Client: The target is a bacterial glyoxalase: MGAKALNHVAIVVDDIEKANQFYGRLLRLRQLERPPEVIAGGPGAWYKLGNRQLHIFVGPGARETSIRHFGLVVEGMDTLVERLRAAGFELEDAFSFGEFKRRKFVRDPFGNLIELMSQE

The starting minibinder is: SPEAIEYQLREFHELATEAASRGNFEEVTQLLENFVEAVKDKPDKDEIIRKVLRIFIRVLEEQ

Here is the predicted structure of the unmutated complex.
């Protein structure tokens, strides 16, 4: 027997307000309530990713960068890109393959790498 | 960002190698065209295009 499905991904940040600006306001993810026992463990935020979750916590390693990333399927790529650029974020075009006609990379304010993928 | 480009070069190599192993050289060519399109407006596009062309040639030679 083994792993069955993804449950969540977690990323480290050092500023929850900036994280909520990026993930909540710019990426338009819906914020979830954290259970009381999780809130007691320190600052953080949970966001809905379809049937899964993004967990954000304050911890060691914030601002360390790498090519480790996760991909998000997005809608309205042009509008999203315009909003991110207006907020000062740089987007890197990525070559298309398979069902994803457009792909772009962006780093959040903490250096976490995000792949934005559109089927349009 | 140089890190995203290096990741994409590795990604291209893996995808092109897989397509070539299936004999689908039209897909290998399409991947190259897509890569060139993605980098065409970068100030360092010539260096990047040279790198992906070297990988493309390597993929063809390994068949």

Consultant: Every structure and binding outcome discussed here is a computed prediction, not a measurement.

Client: Tell me if Leu31Met/Asn34Leu in the binder compromises binding.

Consultant: Yes, predicted binding is compromised. On the binder's second helix, Leu31 rests against target Phe95 and Asn34 hydrogen-bonds to target Ser96. A leucine side chain cannot make such bonds, but the variant has no reliable placement, and neither mutation can be blamed alone.

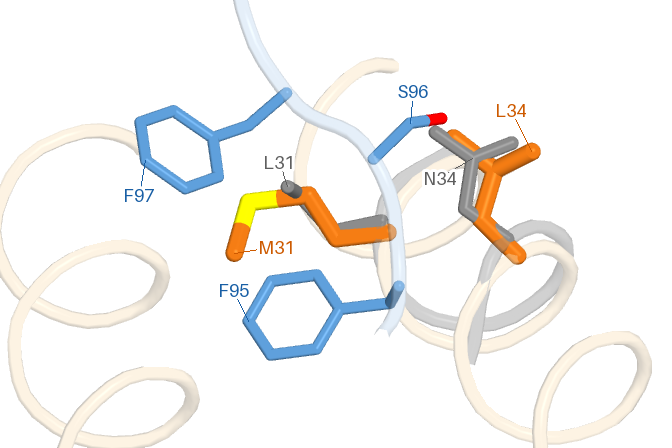
Leu31Met/Asn34Leu near target Phe95, Ser96 and Phe97, with old side chains gray, new ones orange and target residues blue. Here and below, any dashes link polar atoms that lie close in one sampled model; only those that persist from model to model count as bonds in the text.

Client: What's the binding verdict on Glu11Asp/Leu31Lys?

Consultant: Unfavorable: much weaker predicted binding, with no dependable pose. Glu11, on the binder's first helix, touches target Phe95 and Phe97 and forms a salt bridge with Arg103. The shorter aspartate may reach that arginine poorly, while lysine brings charge to a hydrophobic contact. Either could contribute.

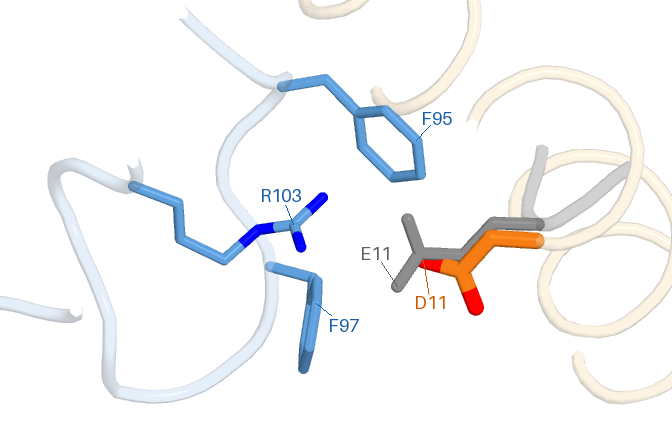
Glu11Asp beside target Phe95, Phe97 and Arg103.

Client: Report the expected outcome of Glu3Met relative to the starting design.

Consultant: Binding is likely improved, so this becomes the working design. Glu3, early in the binder's first helix, only grazes target Ile67 and Arg107. Methionine lies against target Glu90, Glu92, Phe105, Val106, Arg107 and Leu113, with backbone hydrogen bonds to Glu92 and Arg107. The backbones of binder Ala4 and Ile5 also bond to Glu92, while binder Ser1 lets go. A flexible nonpolar side chain seems to suit this partly hydrophobic surface.

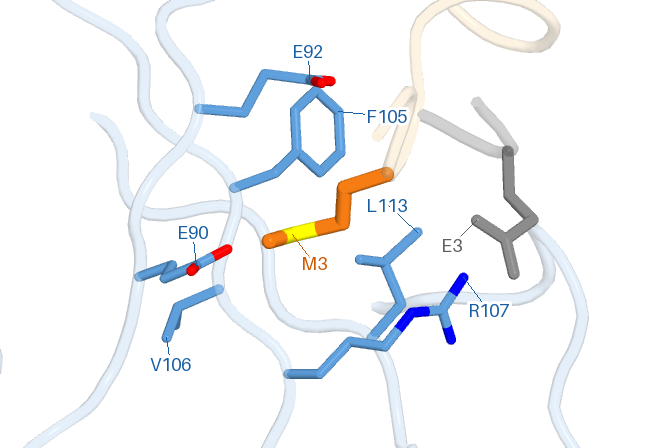
Glu3Met, with the old binder overlaid on the new pose, among target Glu92, Phe105, Arg107 and Leu113.

Client: Does Ala4His compromise binding?

Consultant: Yes, modelled binding weakens. Binder Ala4 touches target Phe105 and bonds to Glu92 through its backbone. Histidine bonds to Glu92 through its side chain and reaches target Leu113. Meanwhile the binder's tip rearranges: Met3 leaves target Glu92 and Phe105 for Ile67, and Ser1 regains its bond. The polar ring may be a poor match here.

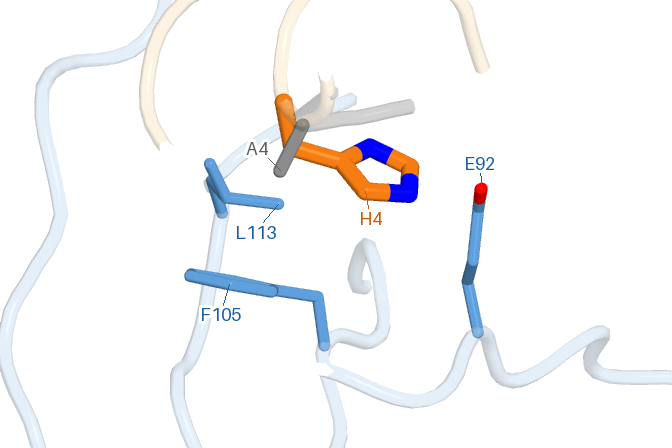
Ala4His beside target Glu92, Phe105 and Leu113.

Client: What's the verdict on Phe12Asn/Leu31Ala?

Consultant: Unfavorable: far weaker computed binding, and no trustworthy placement. Binder Phe12 and Leu31 meet target Phe95 from different helices. Making one polar and shrinking the other probably dismantles the hydrophobic cradle around that ring, though this step cannot separate their effects.

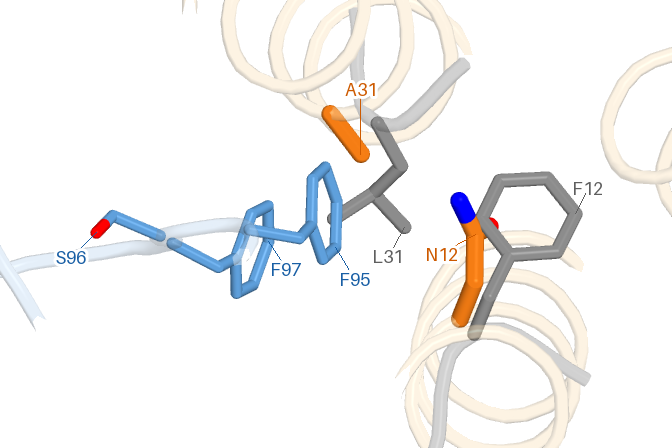
Phe12Asn/Leu31Ala near target Phe95, Ser96 and Phe97.

Client: Report the expected outcome of Tyr7Met relative to the working design.

Consultant: Binding is likely impaired. On the binder's first helix, both side chains touch target Ile67, His69 and Phe105, and the tip rearranges as it does with His4. The unchanged partners explain little, but a broad, rigid ring may fill this site better than a flexible chain.

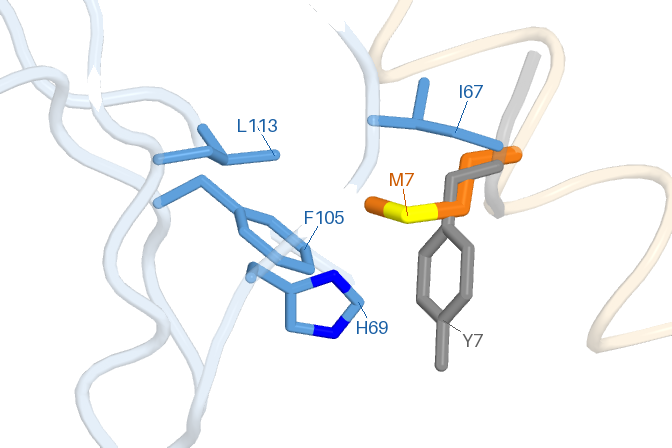
Tyr7Met among target Ile67, His69, Phe105 and Leu113.

Client: Tell me if Lys42Arg compromises binding.

Consultant: It doesn't; it strengthens predicted binding, and Arg42 joins the working design. Both residues form a salt bridge from a binder loop to target Glu92. Arginine's broader charged group may pair more favorably, but the contacts alone don't explain the gain.

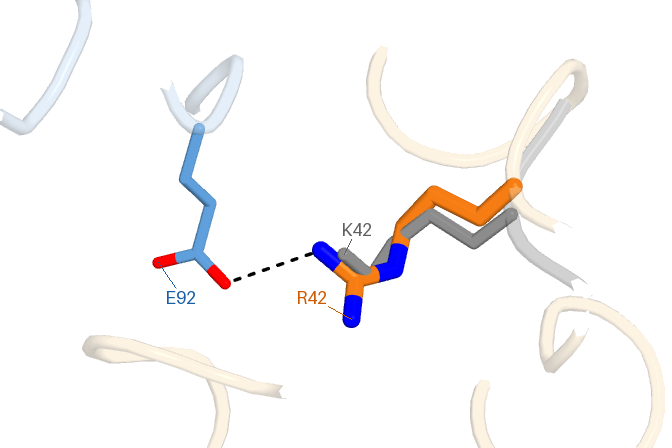
Lys42Arg beside target Glu92.

Client: What's the binding verdict on Ala4Leu?

Consultant: Indifferent: no real change is predicted, so Ala4 stays. Leucine keeps contact with target Phe105 and adds packing against Glu92 and Leu113, but loses the backbone bond to Glu92. Binder Met3 shifts toward target Ser66 and Ile67. The gains and losses may cancel.

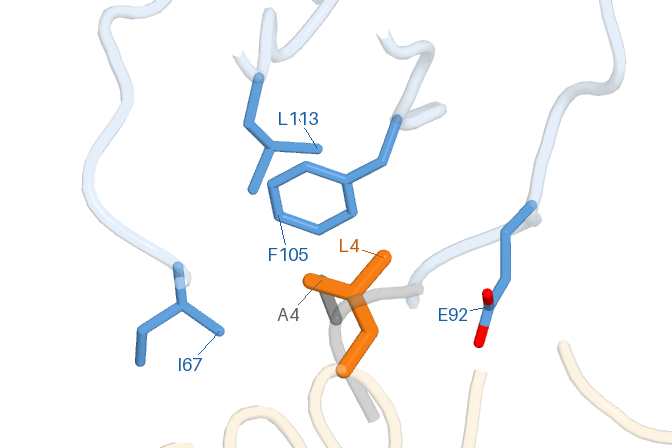
Ala4Leu among target Ile67, Glu92, Phe105 and Leu113.

Client: How is Ile5Thr expected to compare with the working design?

Consultant: Binding is likely comparable, and the mutation isn't kept. On the binder's first helix, Ile5 leans on target Glu92, whereas threonine hydrogen-bonds to it through both backbone and hydroxyl. Such bonds may do little more than replace those made with water.

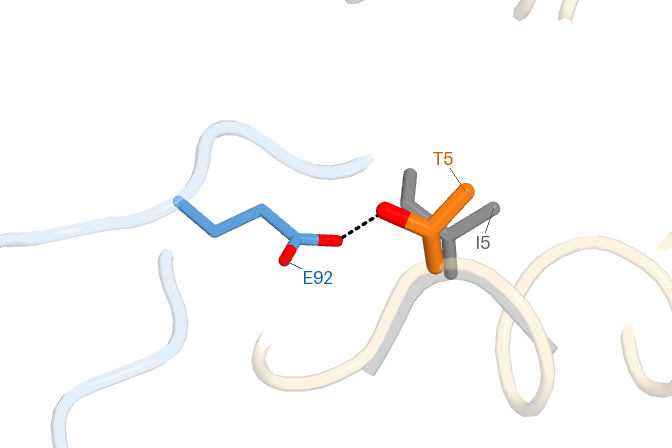
Ile5Thr beside target Glu92.

Client: Does Leu31Ala alone compromise binding?

Consultant: Yes, predicted binding suffers. Alanine scarcely reaches target Phe95, binder Asn34 loses a hydrogen bond to target Ser96, and binder Ala38 loses touch with target Asp93. Leucine's bulk apparently helps seat the second helix. The loss is milder than with Phe12Asn/Leu31Ala, suggesting that Phe12 matters too, although the working design has since changed.

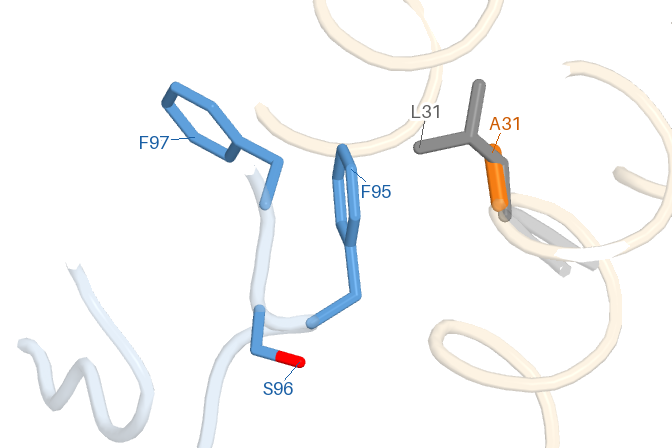
Leu31Ala near target Phe95, Ser96 and Phe97.

Client: What's the verdict on Phe35Arg/Arg42Met?

Consultant: Unfavorable: modelled binding is much weaker, and the pose is uncertain. Phe35, on the binder's second helix, presses against target Phe95, where a charged group is probably unwelcome. Methionine also cannot keep the salt bridge to target Glu92. Their shares of the damage are unknown.

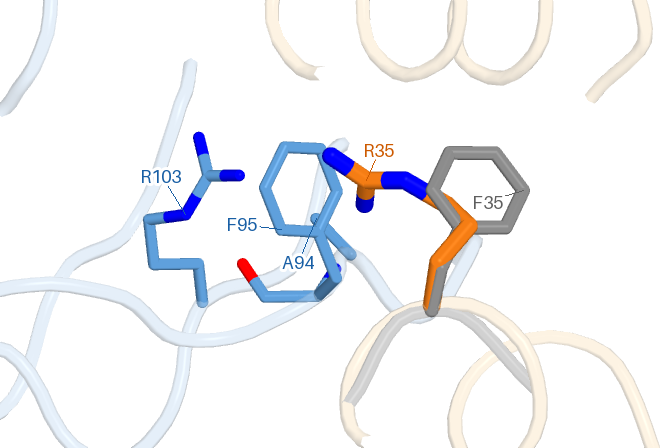
Phe35Arg, overlaid on the earlier design's pose, near target Ala94, Phe95 and Arg103.

Client: Report the expected outcome of Asn34Asp.

Consultant: Binding is likely impaired relative to the working design. Binder Asn34 bonds to both the backbone and side chain of target Ser96; aspartate keeps only the side-chain bond. The amide can donate hydrogen bonds while the carboxylate only accepts them, which plausibly explains the loss.

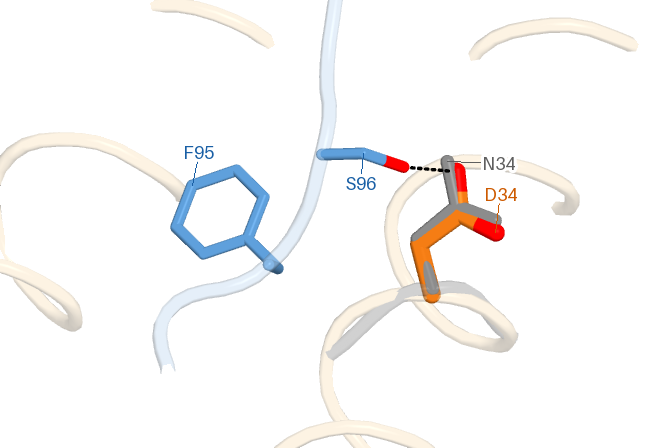
Asn34Asp beside target Phe95 and Ser96.

Client: Tell me if Ala4Glu compromises binding.

Consultant: Yes, it is predicted to. Glutamate touches target Phe105 and Leu113 and gains a salt bridge with Arg107, but it sits near the negative Glu92 and loses the backbone bond there. Binder Met3 shifts as it does with leucine, so charge repulsion is the more likely culprit.

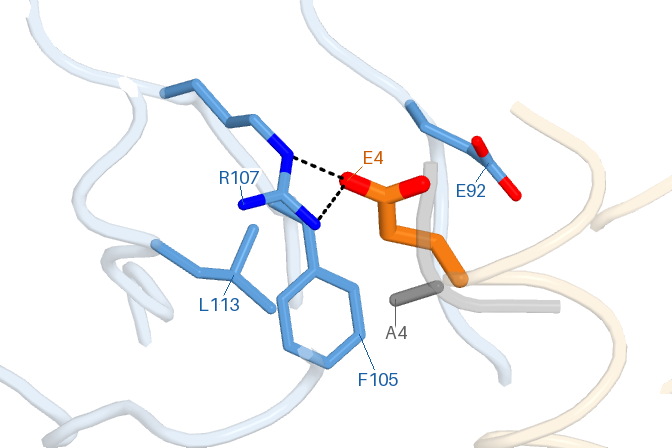
Ala4Glu among target Glu92, Phe105, Arg107 and Leu113.

Client: What's the binding verdict on Ala4Ile/Arg54Glu?

Consultant: Favorable: stronger predicted binding, and both mutations enter the working design. Isoleucine trades alanine's backbone bond for packing across target Glu92, Phe105 and Leu113. Binder Ser1 bonds to Glu92 again, and Met3 moves to target Ser66 and Ile67. Position 54, on the binder's third helix, makes no lasting target contact before or after. Isoleucine's branching may fit well, but leucine has the same partners without a gain, and Glu54 could act indirectly, so neither mutation earns sole credit.

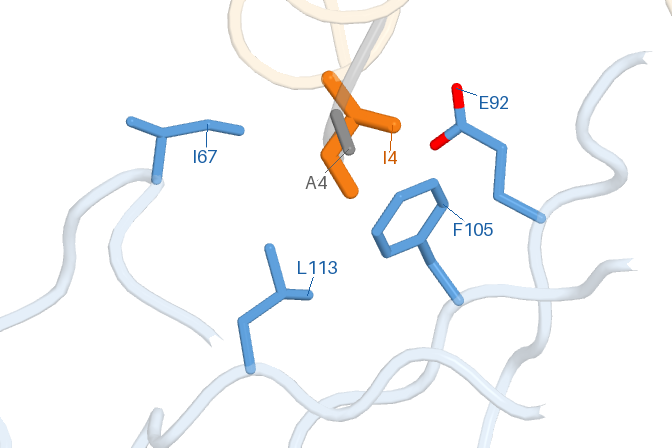
Ala4Ile among target Ile67, Glu92, Phe105 and Leu113.

Client: Report the expected outcome of Gln8Arg/Arg42Lys against the working design.

Consultant: Binding is likely much impaired, with no convincing placement. Gln8, on the binder's first helix, hydrogen-bonds to the backbone of target Asp93 and Phe95 and nestles against Ala94 and Phe95. Arginine may be too long for that fit, but Arg42Lys also undoes an earlier gain.

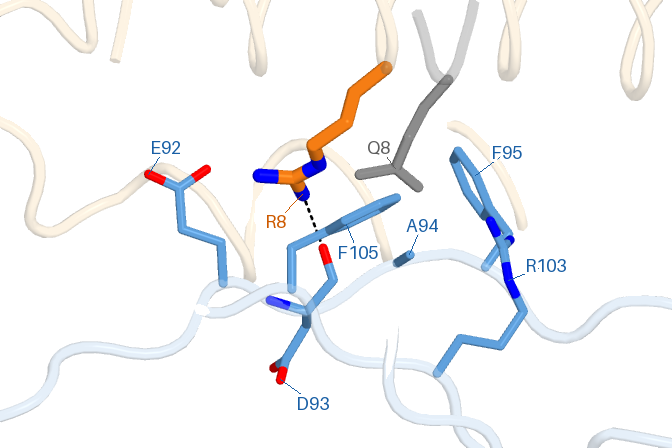
Gln8Arg near target Asp93, Ala94, Phe95 and Arg103.

Client: Does Met3Glu compromise binding?

Consultant: No, predicted binding is intact, though no better, so Met3 stays. Methionine now touches target Ser66 and Ile67; glutamate keeps Ile67 and forms a salt bridge with target Arg107. Methionine's earlier advantage may depend on the seat it occupies when binder position 4 is alanine.

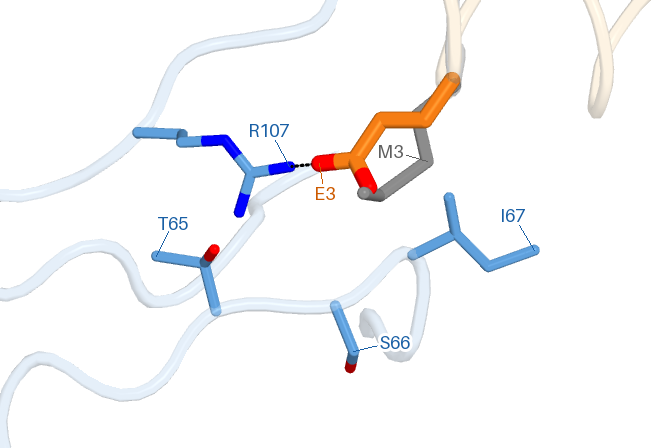
Met3Glu near target Ser66, Ile67 and Arg107.

Client: Which design is best overall?

Consultant: The one carrying Glu3Met/Ala4Ile/Lys42Arg/Arg54Glu, predicted to bind far better than the start, with a confidently modelled interface: SPMIIEYQLREFHELATEAASRGNFEEVTQLLENFVEAVKDRPDKDEIIRKVLEIFIRVLEEQ

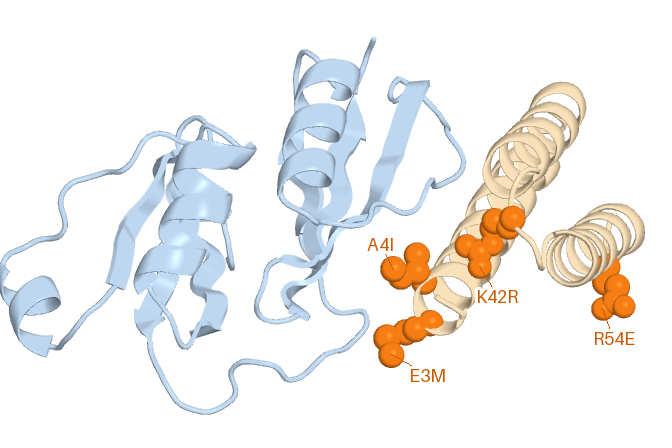
The final complex, with the target pale blue, the binder pale orange and side chains that differ from the start as orange spheres.

Client: What does this target want from a binder?

Consultant: The predictions favor a hydrophobic cradle for target Phe95, built from binder Phe12, Leu15, Phe35 and Ala38, with leucine preferred over alanine at nearby position 31. Leu15 and Ala38 are supported only by their contacts, and the phenylalanines by contacts and paired mutations.

Around that cradle, they favor binder amides, Gln8 and Asn34, that bond to the target loop's backbone, along with Glu11 facing target Arg103 and Arg42 facing target Glu92. Of these, only positions 34 and 42 are varied alone. Near target Phe105, they favor tyrosine at binder position 7 and a nonpolar side chain at 4, while position 3 accepts methionine or glutamate in the best design.

They disfavor charged or polar replacements in the cradle, methionine at 7, aspartate at 34, and histidine or glutamate at 4.